Shaping a nanobody against a Tatumella phage protein

A histidine stands on a helix of our target, with a pair of cysteines about one turn further along. The target is a phage protein from Tatumella, possibly just one domain of it, and the binder is a nanobody of 118 residues.

The target sequence is MRRNKQEKLTESVLGEAVISLLEVNAPLNGSTLANCIKHMITVEVNPERSHALCCALAEVKASLSSAREADSVKTSAIPAFKDIKKH

The starting nanobody is QVQLVQSGGGLVQAGGSLRLSCAASVRIASIQDIGWYRQAPGKQRELVADIDSDGITDYADSGKGRFTISRDNAKNTVYLQMNRLKPEDTAVYYCHAIVRGGRYSNAWGQGTQVTVSS

Backbone model:
């Protein structure tokens, strides 16, 4: 039960990052999403939201890493697979 | 709470080099992202370089090819080597870390002035 509240906030701030990219017609991929979340972390003053943003960044980065390692069997793909090789 | 202690800034002539250090109070391996941002007077704070727990680096275009981020896990320290410095690199440089875990976990260093004179 306790972890469900944190998971919901993490999903919410992830959604905020996606919406921010869409609002400015920026590319939506794992790299741009990670960079957007990093920026949001630098300006966030609410500790609970800041923690959720850090968790969201971890999830995005894990998805990028997983796509690099075991691409073809992923059940959910982030449109940023082509950006992984820019590391 | 994570503490970040910076060192290594100062005044240097154009073309010179500086190395910034950022020592963390937690093991570097537990840090999800750590790196530097910089802020010149009247400008927004901008990413310079960061490195993640897998060693993947990201560099802003302004310093690409001149700046190198690295980490020393044994010393819990991250370094920014800045070569061929230009007056445009003059700014306050801030170390920033995102710590992986279940608690609130991002922190800023105290800032260090880098001044590049021509």
């Amino acid at each position: 039960m306790r972890r469900n509240k944190q998971e919901k906030l993490t999903e919410s701030v992830l959604g905020e990052a996606v919406i921010s990219l869409l609002e400015v017609n920026a590319p939506l991929n794992g790299s741009t999403l990670a960079n957007c979340i990093k920026h949001m972390i630098t300006v966030e003053v609410n500790p609970e939201r800041s923690h959720a943003l850090c968790c969201a960044l971890a999830e995005v980065k894990a998805s990028l890493s997983s796509a690099r390692e075991a691409d073809s069997v992923k059940t959910s793909a982030i449109p940023a697979f082509k950006d992984i090789k820019k590391h | 709470q994570v503490q970040l202690v910076q060192s290594g800034g100062g005044l240097v002539q154009a073309g010179g080099s500086l190395r910034l250090s950022c020592a963390a109070s937690v093991r570097i391996a537990s840090i999800q992202d750590i790196g530097w941002y910089r802020q010149a007077p009247g400008k927004q704070r901008e990413l310079v370089a960061d490195i993640d727990s897998d060693g993947i680096t990201d560099y802003a275009d302004s310093g690409k090819g001149r700046f190198t981020i690295s980490r020393d896990n044994a010393k819990n320290t991250v370094y920014l080597q800045m070569n061929r410095l230009k007056p445009e690199d003059t700014a306050v440089y801030y170390c920033h870390a995102i710590v992986r875990g279940g608690r609130y976990s991002n922190a800023w260093g105290q800032g260090t002035q880098v001044t590049v004179s021509s």

Residues are numbered sequentially along each chain, with no antibody numbering scheme. Every structure and every change in binding described here is a computer's prediction, and none is an experimental observation. Each design is made from the best one so far, which we call the template, and is compared with it. Substitutions are always in the binder. At the outset, the model cannot place the nanobody on the target with any confidence.

What happens if we make I56T in CDR2 together with S105W in CDR3? With no reliable pose, neither old residue has a known partner. The design is expected to bind about as well as the template, so neither substitution is kept. W105 lies against the target's P47, S50 and H51, while T56 finds no lasting contact. A large ring can evidently reach this helix without the pair bringing any predicted gain.

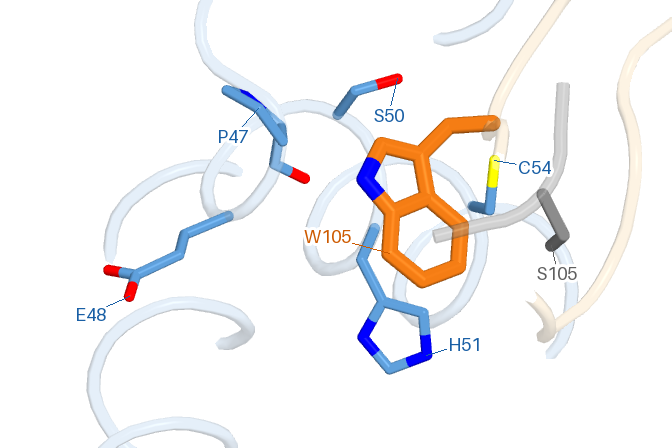
S105W beside the target's P47, E48, S50, H51 and C54, with the old side chain in gray, the new one in orange and target residues in blue. Only one of the repeated predictions is pictured each time, with dashes for its possible hydrogen bonds; the discussion ignores those that don't recur across predictions.

Does Y104F, which takes the hydroxyl off a CDR3 tyrosine, make a difference? We cannot yet say what Y104 touches. Predicted binding hardly moves, and the template stays. The pose remains uncertain, so we learn little about the surroundings of the ring.

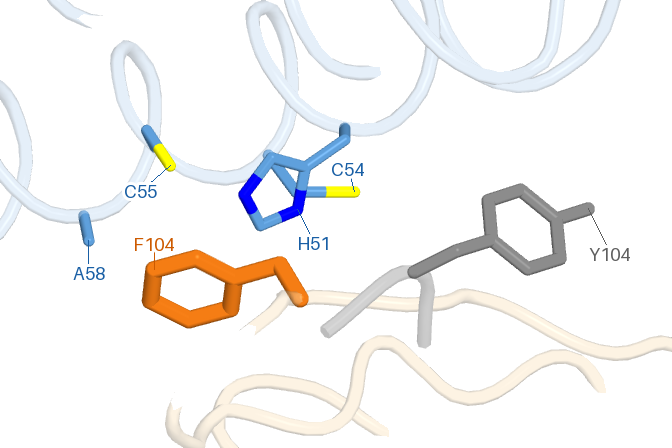
Y104F near the target's H51, C54, C55 and A58, with the old binder laid onto the new pose.

How about T57L, trading a small polar residue in CDR2 for a hydrophobic one? T57 has no established contacts either. This design is expected to be neither a stronger nor a weaker binder, and is set aside. L57 of the binder does not settle against the target, so its extra surface probably has nothing to bury itself on.

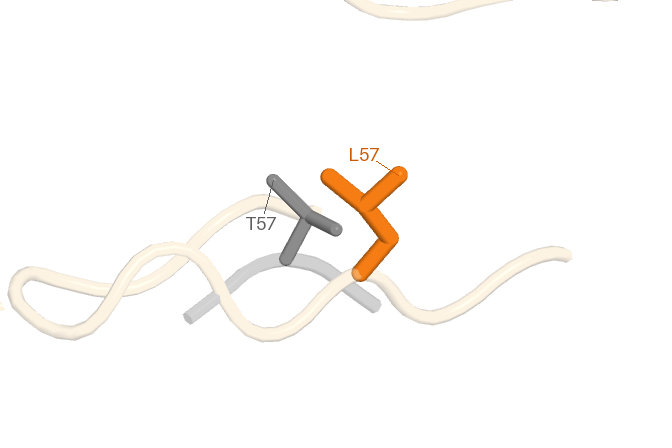
T57L, with no target residue close enough to be drawn.

What do G101P and R103K do to CDR3? The first restricts the backbone and the second swaps one positive side chain for another, at positions whose partners are still unknown. The predicted strength is about the same, and neither is carried forward. P101 rests on the target's C55, and K103 holds no consistent contact. As with the tryptophan, touching the helix does not by itself make a better design.

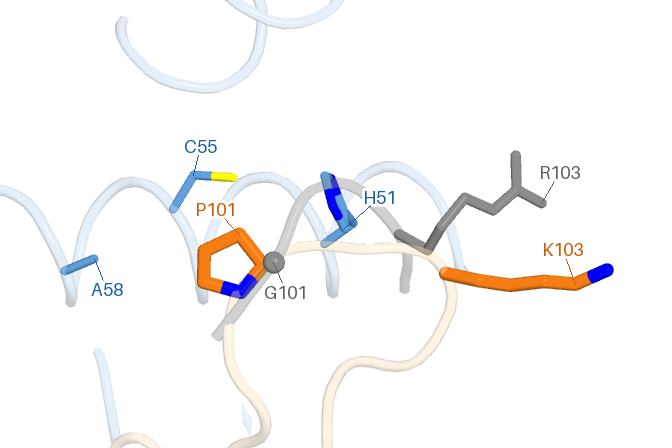
G101P and R103K with the target's H51, C55 and A58.

Can CDR3 take a charge near its base, with I98K? Again there is no trustworthy pose to tell us what the old residue meets. The design is expected to be a weaker binder, and I98 stays. The new pose is uncertain too, so contacts cannot explain the loss, although the position may prefer a hydrophobic side chain.

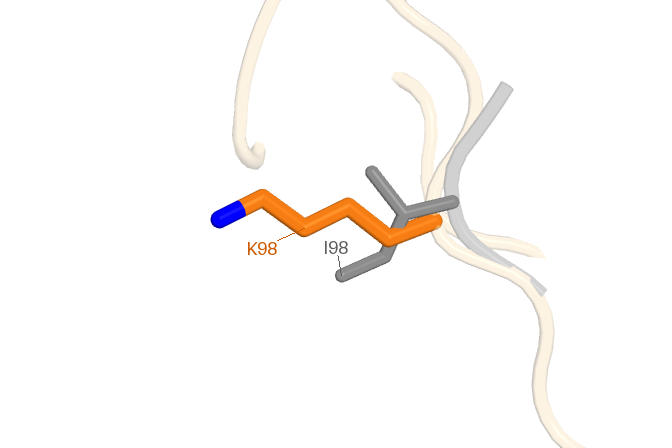
I98K, with the old binder laid onto the new pose and no target residue near enough to draw.

What would a negative charge do in CDR2, with I56E? I56 still has no assigned partner. Binding is predicted to be essentially unchanged, so the template stands. The model remains unsure where the nanobody sits.

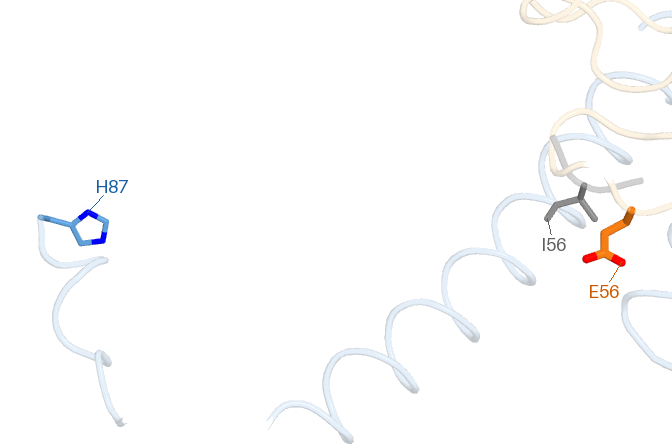
I56E with the target's H87.

And the opposite charge, I56K, in place of that same unplaced isoleucine? It too is expected to bind much like the template and is not kept. No reliable pose emerges. Threonine, glutamate and lysine have all passed through position 56 with little effect, which suggests that it has little say in binding on this template.

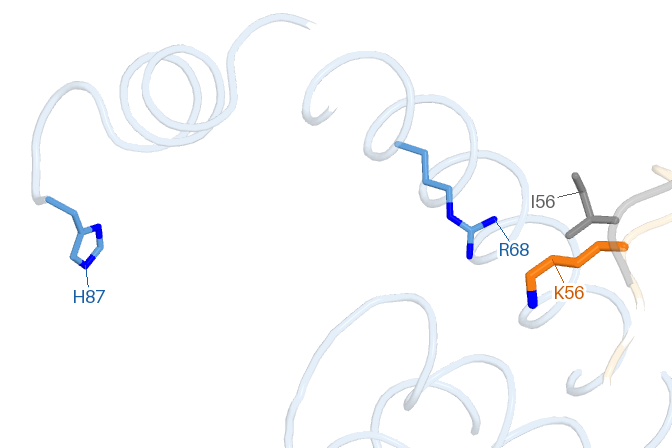
I56K with the target's R68 and H87.

What about D58N, which turns a CDR2 carboxylate into a neutral amide of nearly the same shape? D58 has no contacts that we can trust. This design is expected to be a far stronger binder, and it becomes the template. There is now a pose to read, in which the binder's N58 forms a hydrogen bond with the target's N35. An amide can both donate and accept hydrogen bonds, and it costs less to bury than a charge. That may be why it suits this spot, though one bond hardly accounts for so large a change.

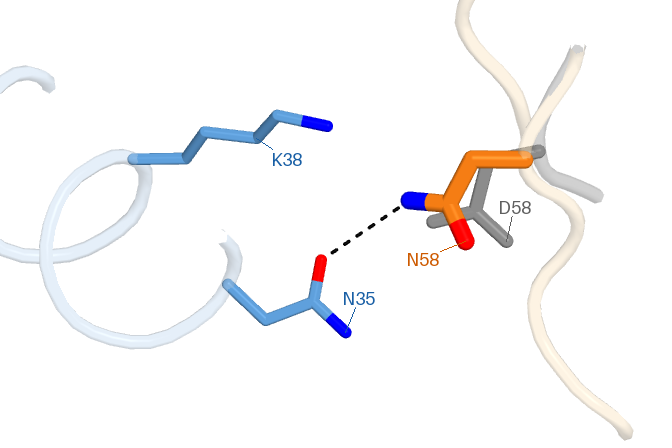
D58N with the target's N35 and K38.

With N58 in place, how does I98T fare? I98 sits against the target's C54, and threonine keeps its branched shape while being smaller and more polar. The result is expected to be a much weaker binder, so isoleucine remains. T98 still reaches C54 and also meets the target's I41, but the binder's R103 loses its contact with H51. Since lysine also did poorly here, the likely lesson is that this patch wants a nonpolar side chain, perhaps one that also holds CDR3 in position.

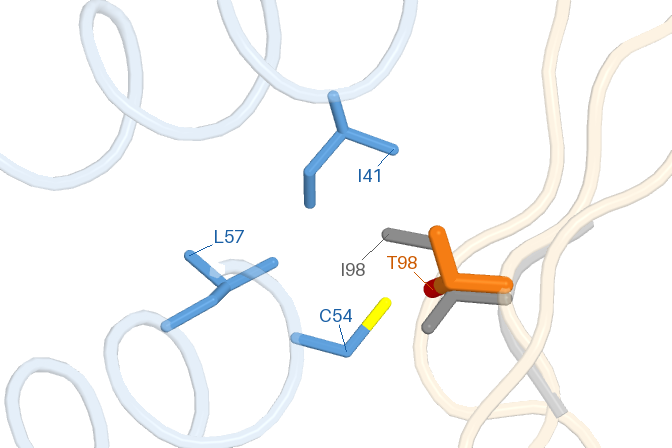
I98T with the target's I41, C54 and L57.

What comes of Q32M in CDR1? The glutamine lies against the target's A58. A stronger binder is predicted, and M32 joins N58 in the template. Methionine keeps the contact with A58 and extends to the target's L57 and K61. Its flexible, nonpolar chain plausibly fits the leucine, the alanine and the hydrocarbon stem of the lysine better than an amide does.

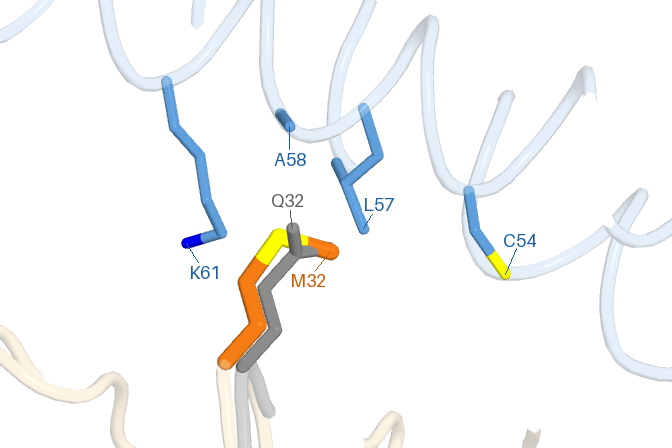
Q32M with the target's C54, L57, A58 and K61.

Suppose we replace two CDR2 aspartates, with D50Y and D54Q? The binder's D50 leans on the target's K38 and forms a salt bridge with it, whereas its D54 has no regular partner. This design is expected to be a far weaker binder, and both aspartates stay. Y50 still lies against K38 but cannot pair with its charge, and Q54 gains a hydrogen bond to the target's S65. The lost salt bridge is the natural suspect, but neither substitution is tested alone, so the blame cannot be assigned.

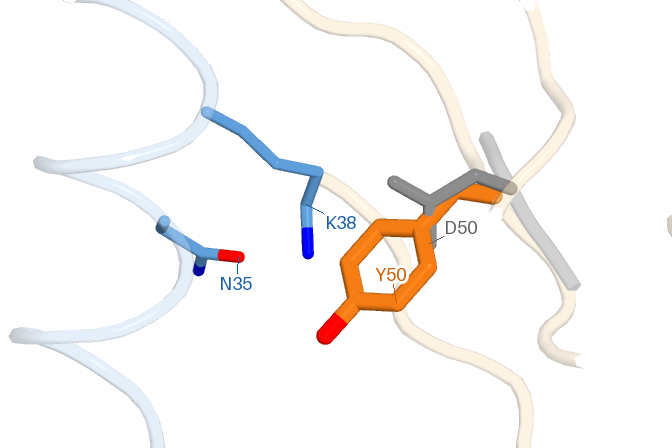
D50Y with the target's N35 and K38.

What if Y104F returns, this time with N106K? In the template, Y104 nestles against the target's H51, C54 and C55 and makes a backbone hydrogen bond with H51. N106 touches the target's I41 and hydrogen bonds to its S50. The pair is expected to give a stronger binder, and both substitutions enter the template. F104 keeps all the contacts of the tyrosine, so the hydroxyl seems dispensable. K106 keeps the bond to S50 and, in place of resting on I41, donates hydrogen bonds to the target's backbone at I41 and E44. Lysine suits the exposed carbonyls where a helix gives way to a loop, but we cannot credit it alone, because Y104F was tested singly only before there was a reliable pose.

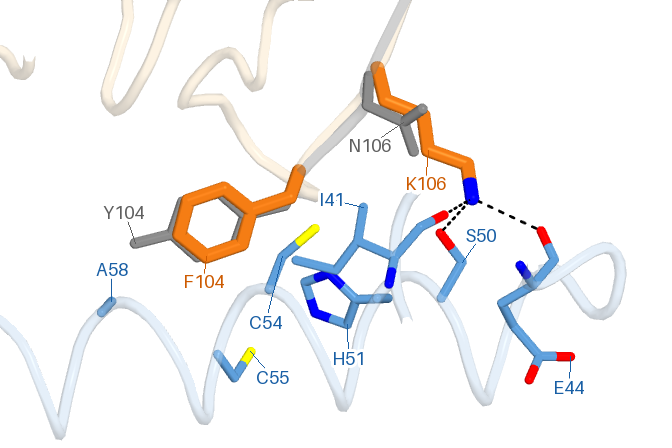
Y104F and N106K with the target's I41, E44, S50, H51, C54, C55 and A58.

What happens when R103G removes a CDR3 side chain altogether? R103 lies along the target's H51. The model expects a weaker binder, and the arginine is retained. G103 only grazes H51, and the neighboring F104 loses its backbone hydrogen bond to that histidine. Probably the long side chain helps cover the ring, while glycine loosens the loop next to it.

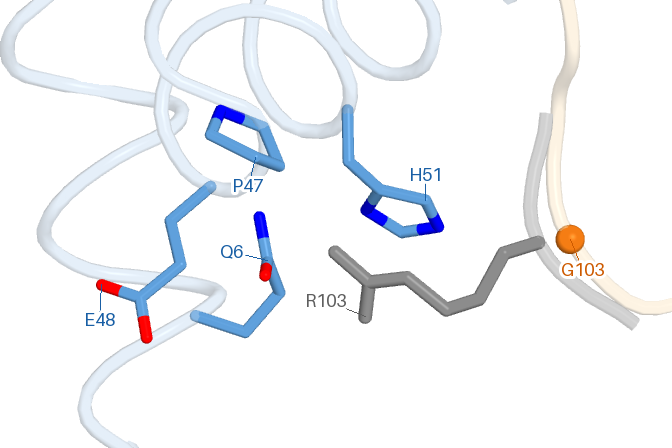
R103G with the target's Q6, P47, E48 and H51.

How does I28S in CDR1 turn out? I28 makes no sustained contact with the target. The design is expected to be a weaker binder and is dropped. S28 makes no such contact either, and the only difference noted elsewhere is that K106 now rests on the target's I41. The contacts do not explain this loss.

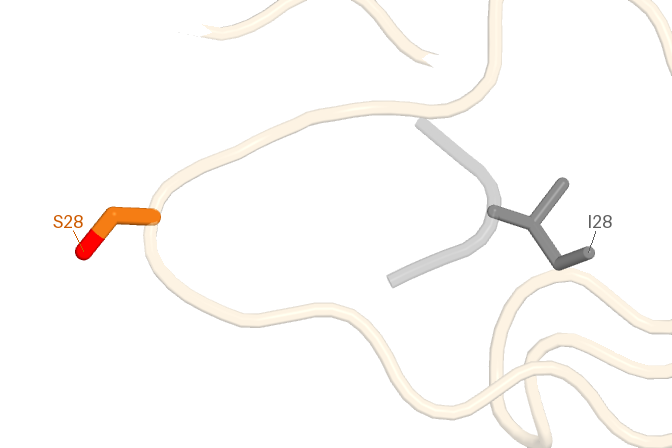
I28S, with the old binder laid onto the new pose and no target residue within drawing range.

What does K106V do? The lysine hydrogen bonds to the target's S50 and to the backbone of I41 and E44, none of which a valine side chain can do. Predicted binding is about level with the template, which keeps K106. V106 settles against I41 instead. Nonpolar contact appears able to stand in for the hydrogen bonds, so we should be wary of crediting the earlier gain to those bonds.

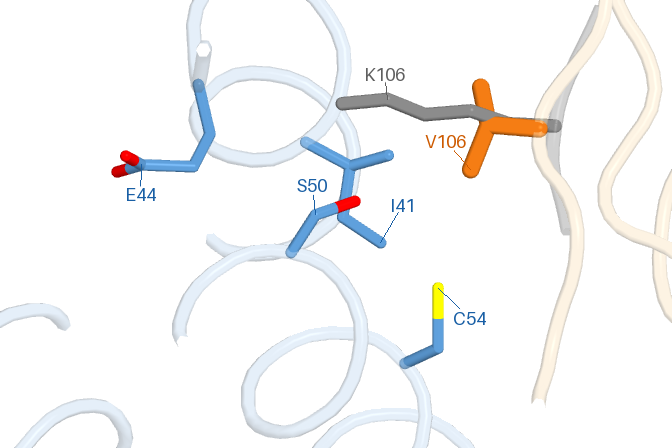
K106V with the target's I41, E44, S50 and C54.

What if I28S is paired with A29S next door? Neither old residue keeps hold of the target. This time the design is expected to be about as strong a binder as the template, and it is not adopted. Neither serine engages the target. The second serine might offset the first through the shape of the loop, but nothing in the contacts shows this, and the case for needing isoleucine at 28 looks less firm.

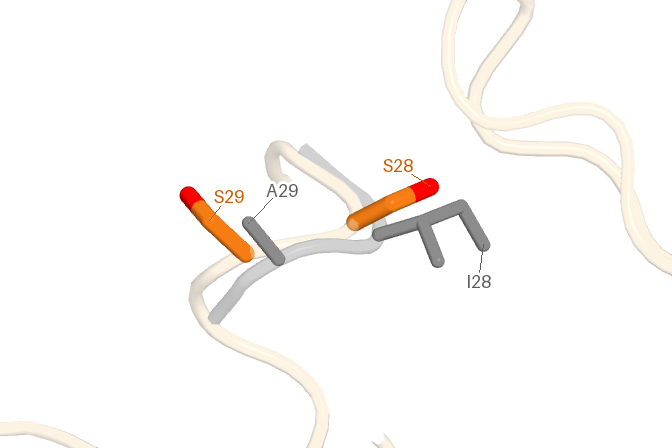
I28S and A29S, with no target residue close enough to appear.

Is F104L, which stays hydrophobic but gives up the ring, a fair exchange? F104 covers the target's H51, C54 and C55 and has its backbone hydrogen bond to H51. We get what is expected to be a far weaker binder, and phenylalanine stays. L104 has no stable hold on the target, and the disturbance spreads. R103 leaves H51, M32 leaves the target's L57, and K106 loses its bond to S50. A new backbone hydrogen bond from the binder's G102 to H51, and contact between K106 and I41, do not make up for it. Hydrophobicity alone seems insufficient, and a broad, flat ring is probably what seats the loop.

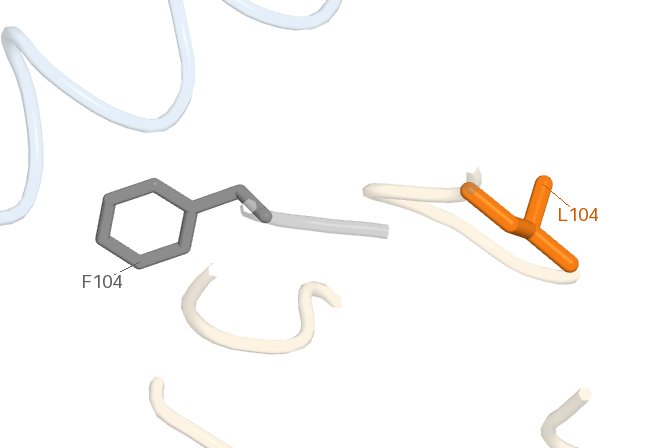
F104L, with the old binder laid onto the new pose and no target residue near enough to show.

What does A29S do by itself? A29 has no persistent partner on the target. No real change in binding is predicted, and the template is unaltered. S29 does not engage the target either, consistent with a position outside the interface that tolerates either small side chain.

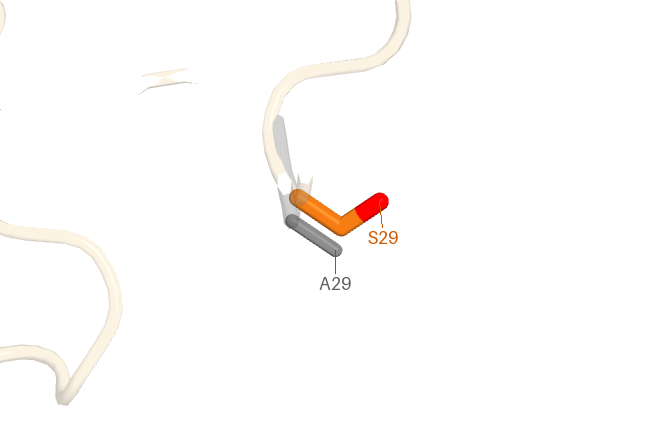
A29S, with no target residue close enough to be drawn.

And what of F104D, which puts a small acid where the ring meets the target's H51, C54 and C55? It is expected to be a much weaker binder, so F104 remains. D104 fails to stay in contact with the target, and R103 again slips off H51, while K106 picks up contact with I41. One might imagine aspartate pairing with the histidine, but no such pairing holds. Together with the leucine result, this points to a need for an aromatic ring.

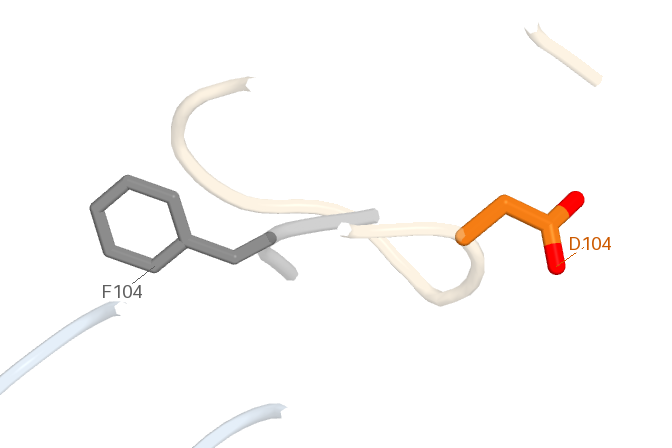
F104D, with the old binder laid onto the new pose and no target residue in drawing range.

The best design overall carries Q32M, D58N, Y104F and N106K. It is expected to be a far stronger binder than the starting nanobody, and its interface is now modelled with confidence.

Its sequence is QVQLVQSGGGLVQAGGSLRLSCAASVRIASIMDIGWYRQAPGKQRELVADIDSDGITNYADSGKGRFTISRDNAKNTVYLQMNRLKPEDTAVYYCHAIVRGGRFSKAWGQGTQVTVSS

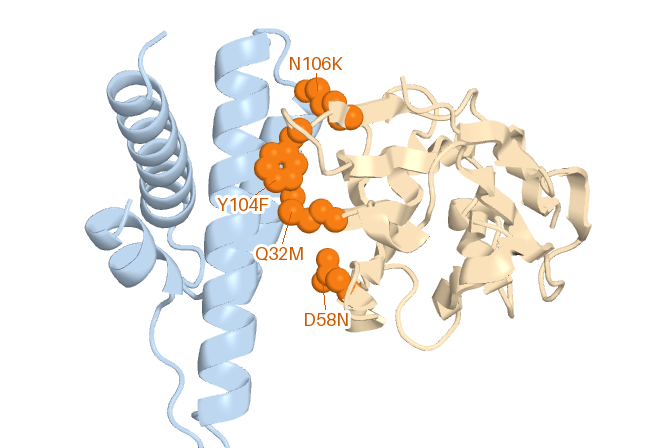
The whole final complex, with the target in pale blue, the binder in pale orange and the side chains that differ from the start as orange spheres.

So what does this target want from a binder? The predictions favor an aromatic ring at binder position 104, lying on the target's H51, C54 and C55, with a long side chain such as R103 beside it on H51. They favor nonpolar residues at 98, where isoleucine meets the target's I41 and C54, and at 32, where methionine spans its L57, A58 and K61. At 58 they strongly prefer a neutral amide to an acid, facing the target's N35. Position 106 is more forgiving, accepting either a lysine that hydrogen bonds or a valine that rests on I41.

The target's lysines are met by acids. The binder's D50 pairs with K38, D52 with K61, and D33 with both, while the framework residues Y37 and W108 lie on the target's T42. Of these binder residues only D50 is ever changed, and then with a second substitution, so their importance rests mostly on the modelled structure.

The predictions argue against losing the ring at 104, putting a polar or charged residue at 98, cutting 103 down to glycine, or replacing D50 and D54 together. They offer no reward for the changes tried at 29, 56 and 57, and give mixed warnings about serine at 28. Above all, they favor side chains whose shape and chemistry match the patch beneath them, since a new contact alone often brings no predicted gain.